Researcher: How does a binder grip a surface where greasy aromatic rings sit beside acidic side chains that need water or hydrogen bonds?

Modeller: That is the problem at this largely helical site on a Colicin D immunity protein domain-containing protein. The structures and effects here are all computed predictions, with no binding measured.

Researcher: The target is: MSIDLINLAKSAAKKEITADDFETKFFEGWRLEGESGVLAKDSKNIADCLYVIFDLAERYTSHPDRESYELDERALRAELEKALKNHGFL

The starting nanobody is: EVQLVESGGGLVQPGRSLTLSCAASGFDFDEFIMGWYRQAPGKQRELVAAISPYSDYDADSVKGRFTISRDNAKNSIYLQMNSLRPEDTALYYCAATDLEEPGILYWGQGTQVTVSS

A model of the two together, with the target as the first chain:
Amino acid sequence: MSIDLINLAKSAAKKEITADDFETKFFEGWRLEGESGVLAKDSKNIADCLYVIFDLAERYTSHPDRESYELDERALRAELEKALKNHGFL
Amino acid sequence: EVQLVESGGGLVQPGRSLTLSCAASGFDFDEFIMGWYRQAPGKQRELVAAISPYSDYDADSVKGRFTISRDNAKNSIYLQMNSLRPEDTALYYCAATDLEEPGILYWGQGTQVTVSS
Repeated sequence: MSIDLINLAKSAAKKEITADDFETKFFEGWRLEGESGVLAKDSKNIADCLYVIFDLAERYTSHPDRESYELDERALRAELEKALKNHGFL
Repeated sequence: EVQLVESGGGLVQPGRSLTLSCAASGFDFDEFIMGWYRQAPGKQRELVAAISPYSDYDADSVKGRFTISRDNAKNSIYLQMNSLRPEDTALYYCAATDLEEPGILYWGQGTQVTVSS
């Protein structure tokens, strides 16, 4: 199940889904995997990667007047790629 | 309604320790992901540590040196910061996200940590 969240982030980094679609599906998937106990069983490497991705999804916005700590679509995809590479998934 | 109040920042010498605290109010503490972010001058705000009901996390840049913890009775989280380095100098923010409504990120006002000789 948690590998599905990693794969979702890969799809977003590769422009296979929109940033808005990624955000929606990632938060929904995170909540469901938390409630079912799947997140608690993740390896440390997967869990760490998912916290980084969660942070990126939290700071993403589609609005053009974003704060300095917020990410646009281009920045989100770049940071997703970086997180995935740093944790061995790209 | 959600309020986060940080404390414990200050000026310290390299190699020393500090403990940051964040007192939370206005929500059910057990249903949130809590975290510490930091923002150094001229840099992007970055996640340093996070804690949820499921696990905790600390960033590679602070791994082995910083430890996040929570005290549910006091509705508080803490960041124990050991072996401080000049690059840890930043404004440290407490942050919270509701597990039932992710995408809404609450921030504290920040507490300054300065590591200098």

Numbering is sequential along each chain, not by an antibody scheme. Edited residues are the binder's, and those they touch are the target's. Each mutant is compared with the parent, the best design so far.

What does I33V do in CDR1, where isoleucine rests against target W30 and F54?

Modeller: Predicted binding is stronger, and this becomes the parent. Valine keeps F54, while binder L99 now reaches W30, perhaps because the shorter side chain leaves room.

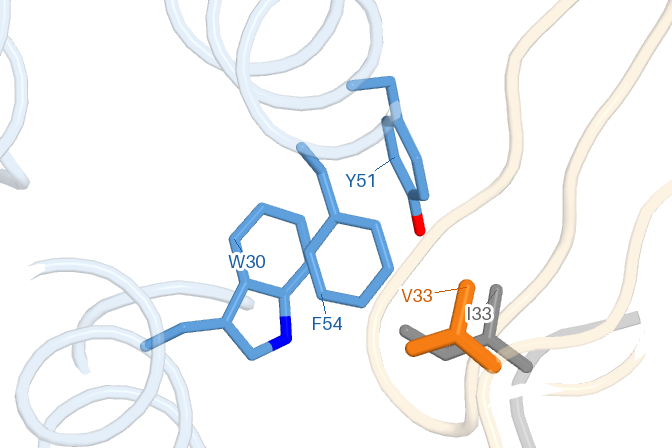
I33V beside target W30, Y51 and F54, with the old side chain gray, the new orange and target residues blue. Here and below, any dashes link polar atoms that lie close in one sampled model; a bond that most other predictions lack is treated as absent in the text.

Researcher: And T97S+E100A+I104H in CDR3? T97 touches F54 and hydrogen-bonds to E58, E100 lies near E35, and I104 grazes E58.

Modeller: Predicted affinity rises, and all three are kept. Serine preserves threonine's contacts, alanine brushes R31, and histidine's backbone bonds to E58. Relieving repulsion between glutamates may help, as may the new bond, but neither is isolated.

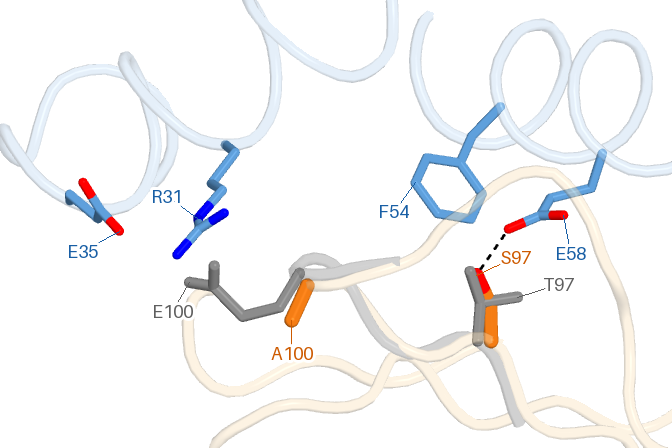
T97S and E100A with target R31, E35, F54 and E58.

Researcher: In CDR2, S52 hydrogen-bonds to Y51, and Y54 covers W30, G34, L39 and A40. What about S52T+Y54D?

Modeller: Predicted binding is weaker, so the parent stays. Threonine keeps the bond and adds packing against Y51, aspartate retains only A40, and binder L99 leaves target F54. Either edit could be responsible.

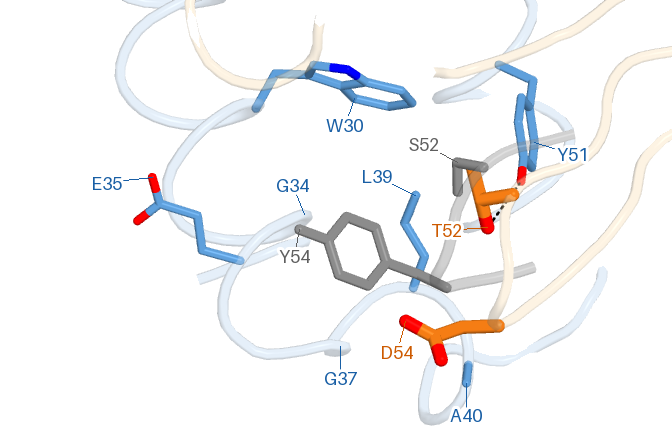
S52T+Y54D with target W30, G34, L39, A40 and Y51.

Researcher: And V33F+Y54D+D56T? In this parent V33 touches W30 and F54, Y54 covers the same patch, and D56 has a backbone hydrogen bond with K44.

Modeller: Predicted affinity falls. Phenylalanine meets Y51 and F54, aspartate keeps only A40, and threonine skims Y51 without the K44 bond. Binder L99 also loses W30. Together these losses may outweigh the new ring contact.

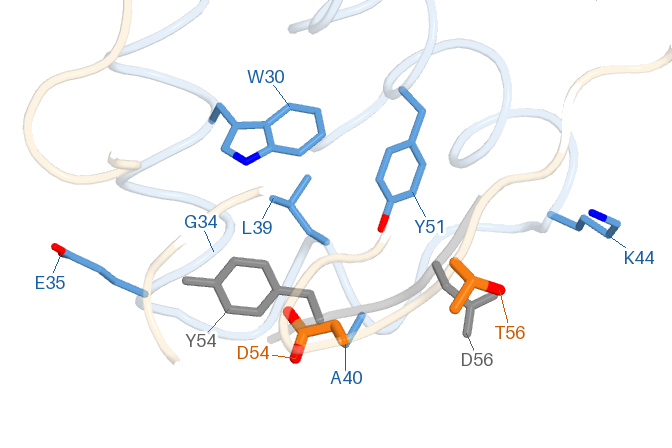
Y54D and D56T with target W30, L39, A40, K44 and Y51.

Researcher: Binder S55 hydrogen-bonds to Y51 through both side chain and backbone. What does S55G do?

Modeller: Predicted affinity is about the same, and the parent stays. The backbone bond survives, though binder Y54 loses A40 and D56 loses its K44 bond. The serine hydroxyl appears dispensable.

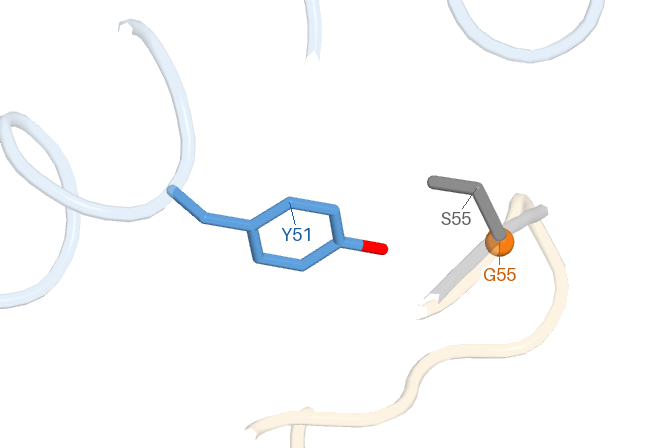
S55G with target Y51.

Researcher: And V33F alone, replacing the valine against W30 and F54?

Modeller: Predicted binding hardly changes, so it is not adopted. The ring lies against Y51 and F54, and binder S52 gains packing with Y51, while Y54 loses A40. The exchange seems roughly even.

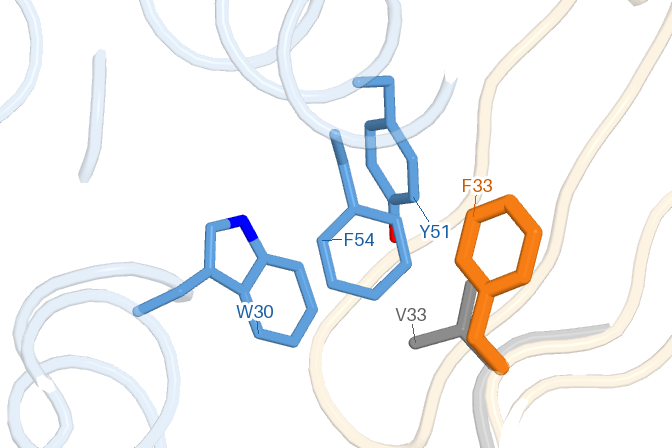
V33F with target W30, Y51 and F54.

Researcher: What about S52T alone, at the serine bonded to Y51?

Modeller: It is expected to reduce affinity sharply. Threonine keeps the bond and also leans on Y51, so the contacts do not explain the loss.

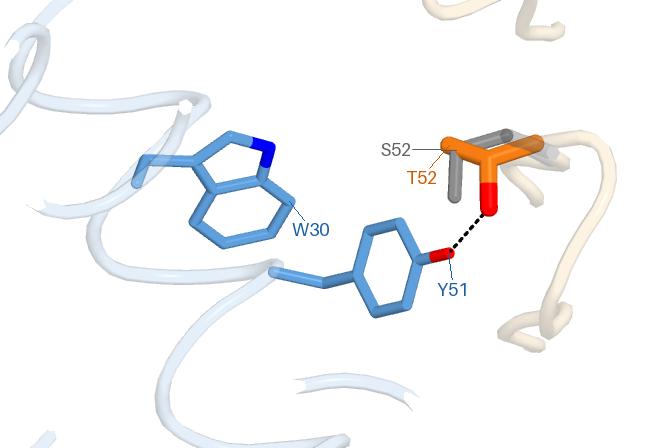
S52T with target W30 and Y51.

Researcher: And E31D+Y54D? Binder E31, in CDR1, has no lasting contact, while Y54 spans W30, G34, L39 and A40.

Modeller: The pair is computed to be roughly neutral, and the parent remains. D31 has no lasting contact either, and D54 touches L39 and A40. Unless E31D compensates, the tyrosine matters less than its broad footprint suggests.

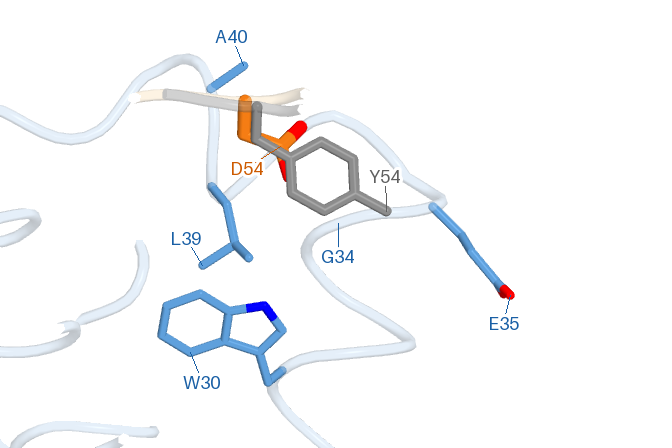
Y54D with target W30, G34, L39 and A40.

Researcher: What of V33F+S55G, changing the valine on W30 and F54 and the serine bonded to Y51?

Modeller: Predicted binding is stronger, making this the parent. F33 contacts Y51 and F54, G55 keeps the backbone bond, and binder S52 settles against Y51, though Y54 releases A40. Each edit was neutral alone, so the gain needs both. Glycine's flexibility may help CDR2 accommodate the larger ring beside Y51.

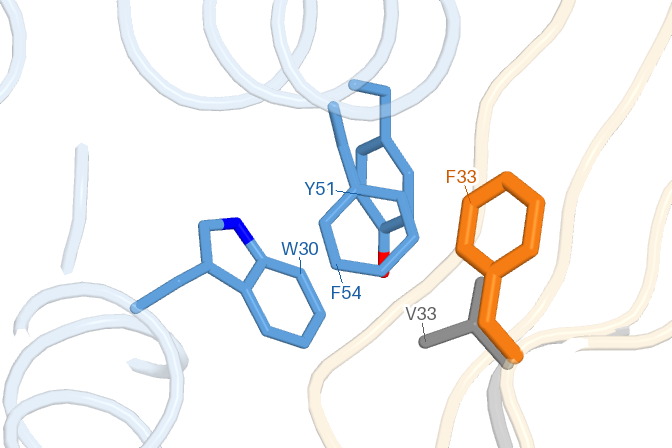
V33F with target W30, Y51 and F54.

Researcher: And F33V+G55Y+Y57W? F33 touches Y51 and F54, G55 bonds to Y51, and Y57, in CDR2, lies across D48, Y51 and V52.

Modeller: Predicted affinity falls steeply. Valine trades Y51 for W30, Y55 adds L39 and a bond to A47's backbone, and tryptophan loses V52. Binder D56 loses its K44 bond. Undoing the phenylalanine and glycine pairing while adding bulk may displace CDR2.

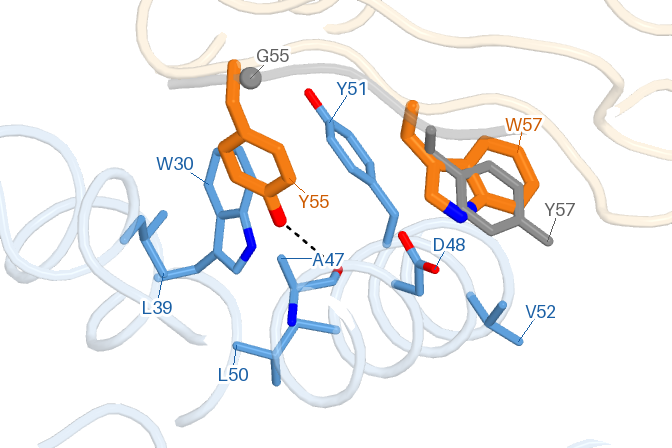
G55Y and Y57W with target L39, A47, D48, Y51 and V52.

Researcher: CDR2's A50 sits against Y51, which also bonds to G55's backbone. How does A50W+G55V fare?

Modeller: It is computed to be highly unfavorable. Both new side chains touch Y51, and tryptophan reaches F54. But binder F33 and S52 lose their packing with Y51, and Y54 loses W30, suggesting that the added bulk pushes neighbors aside.

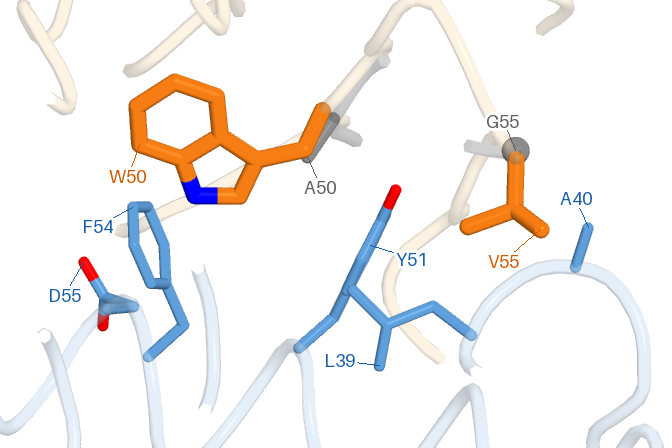
A50W+G55V with target L39, Y51, F54 and D55.

Researcher: And G55D+Y57F+L105I? G55 bonds to Y51, Y57 covers D48, Y51 and V52, and CDR3's L105 rests on E58.

Modeller: Predicted binding is much weaker. Those contacts persist, isoleucine adds R59, and binder S52 reaches W30, but D56 loses its K44 bond. Replacing glycine with an acid near an acidic surface may be costly, though the edits are not separated.

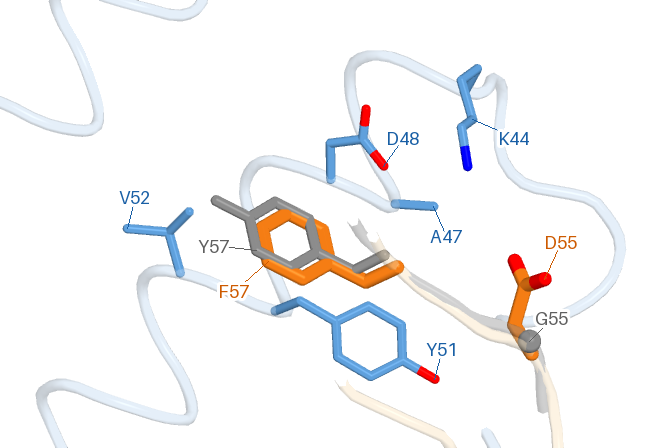
G55D and Y57F with target K44, D48, Y51 and V52.

Researcher: What about F33Y+H104K+L105P? F33 meets Y51 and F54, while H104's backbone and L105's side chain engage E58.

Modeller: This mutant is expected to reduce affinity. Tyrosine keeps the ring contacts, but lysine and proline only graze E58, and binder D56 loses its K44 bond. Proline, which restricts the backbone, may distort this stretch of CDR3.

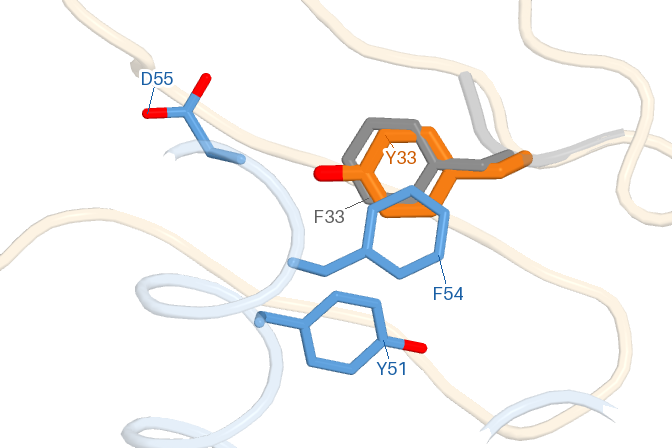
F33Y with target Y51, F54 and D55.

Researcher: And S52T on this parent, where serine both bonds to and presses against Y51?

Modeller: Predicted affinity is essentially unchanged, and serine stays. Threonine makes the same contacts. Its earlier penalty apparently depends on the surroundings, since binder positions 33 and 55 now differ.

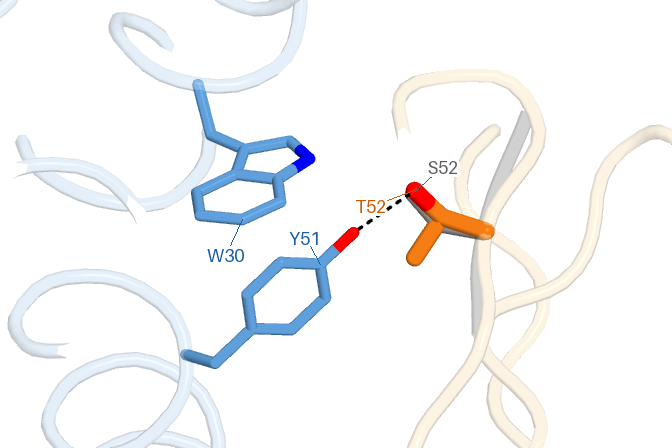
S52T with target W30 and Y51.

Researcher: What about F33L+A50W+L105N? F33 touches Y51 and F54, A50 touches Y51, and L105 touches E58.

Modeller: Predicted affinity falls a long way. Leucine keeps only F54, tryptophan contacts Y51, and asparagine hydrogen-bonds to E58. Binder S52 loses its Y51 packing, Y54 loses W30, and D56 its K44 bond. Both A50W mutants hint at crowding, though neither isolates it.

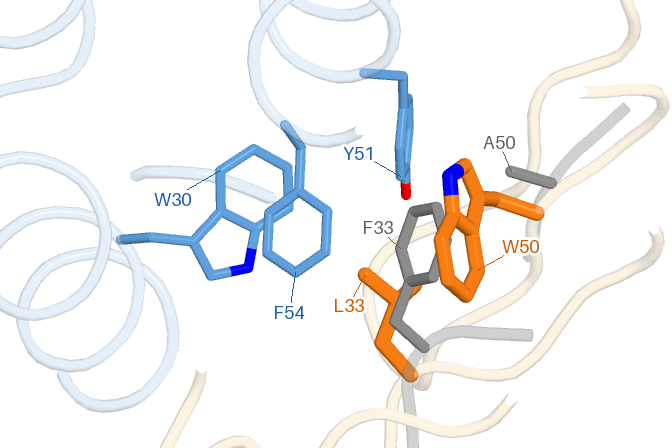
F33L and A50W with target W30, Y51 and F54.

Researcher: And L105R, replacing the leucine against E58?

Modeller: Predicted binding is far weaker. Arginine forms salt bridges with target D55 and E58 but approaches positive R59. Binder H104 loses its backbone bond to E58, and binder K63 nears target K44. Repulsion and the lost bond probably outweigh the bridges.

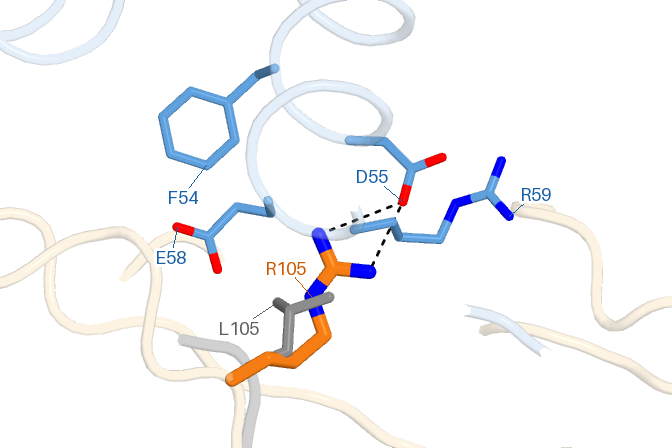
L105R with target F54, D55, E58 and R59.

Researcher: How about D56V+P102F+G103Y? D56 and G103 have backbone bonds with K44 and E58 respectively, and CDR3's P102 lies against F27.

Modeller: The combination is computed to be strongly unfavorable. Both bonds disappear, valine just brushes Y51, and phenylalanine finds no stable partner. Tyrosine touches F27 and F54 and bonds to F27's backbone, apparently without compensating. Proline and glycine may have been shaping the loop.

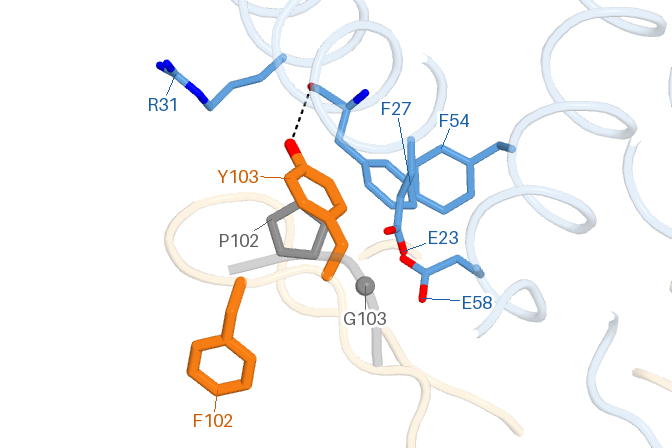
P102F and G103Y with target F27, F54 and E58.

Researcher: Which design is best overall?

Modeller: The one carrying I33F+S55G+T97S+E100A+I104H. Its predicted binding is far stronger than the starting nanobody's, and its interface is modelled with confidence.

Its sequence is: EVQLVESGGGLVQPGRSLTLSCAASGFDFDEFFMGWYRQAPGKQRELVAAISPYGDYDADSVKGRFTISRDNAKNSIYLQMNSLRPEDTALYYCAASDLAEPGHLYWGQGTQVTVSS

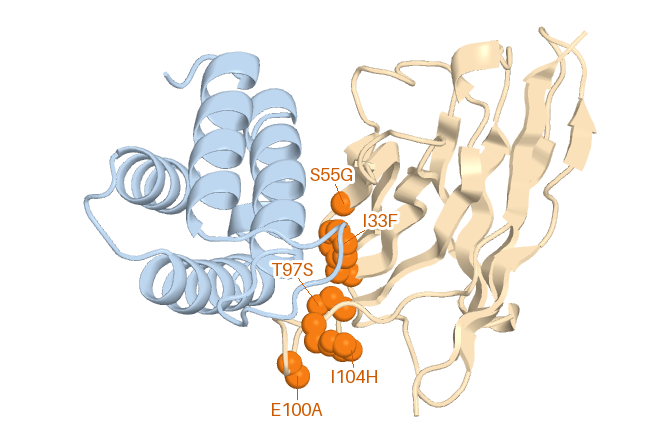
The final complex, with the target pale blue, the binder pale orange and side chains that differ from the start as orange spheres.

Researcher: So what does this target want from a binder?

Modeller: The predictions favor a close fit around target Y51 and F54: phenylalanine at binder position 33 paired with glycine at 55, alongside small A50, hydrogen-bonding S52 and aromatic Y57. Binder Y54 and L99 cover target W30, though that tyrosine seems replaceable.

At target E58, they favor hydrogen bonds from binder S97 and the backbone at 103 and 104, with leucine at 105. Nearby, binder P102 meets F27 and position 100 is uncharged. Framework Y37 and L47 contact target D55, and R45 and W107 contact target Y69, but these are untested.

They disfavor arginine at 105 and, less certainly because the edits come in groups, bulk at 50 or 55 and replacing P102 and G103. Added contacts that displace existing packing or backbone bonds often come with weaker predicted binding.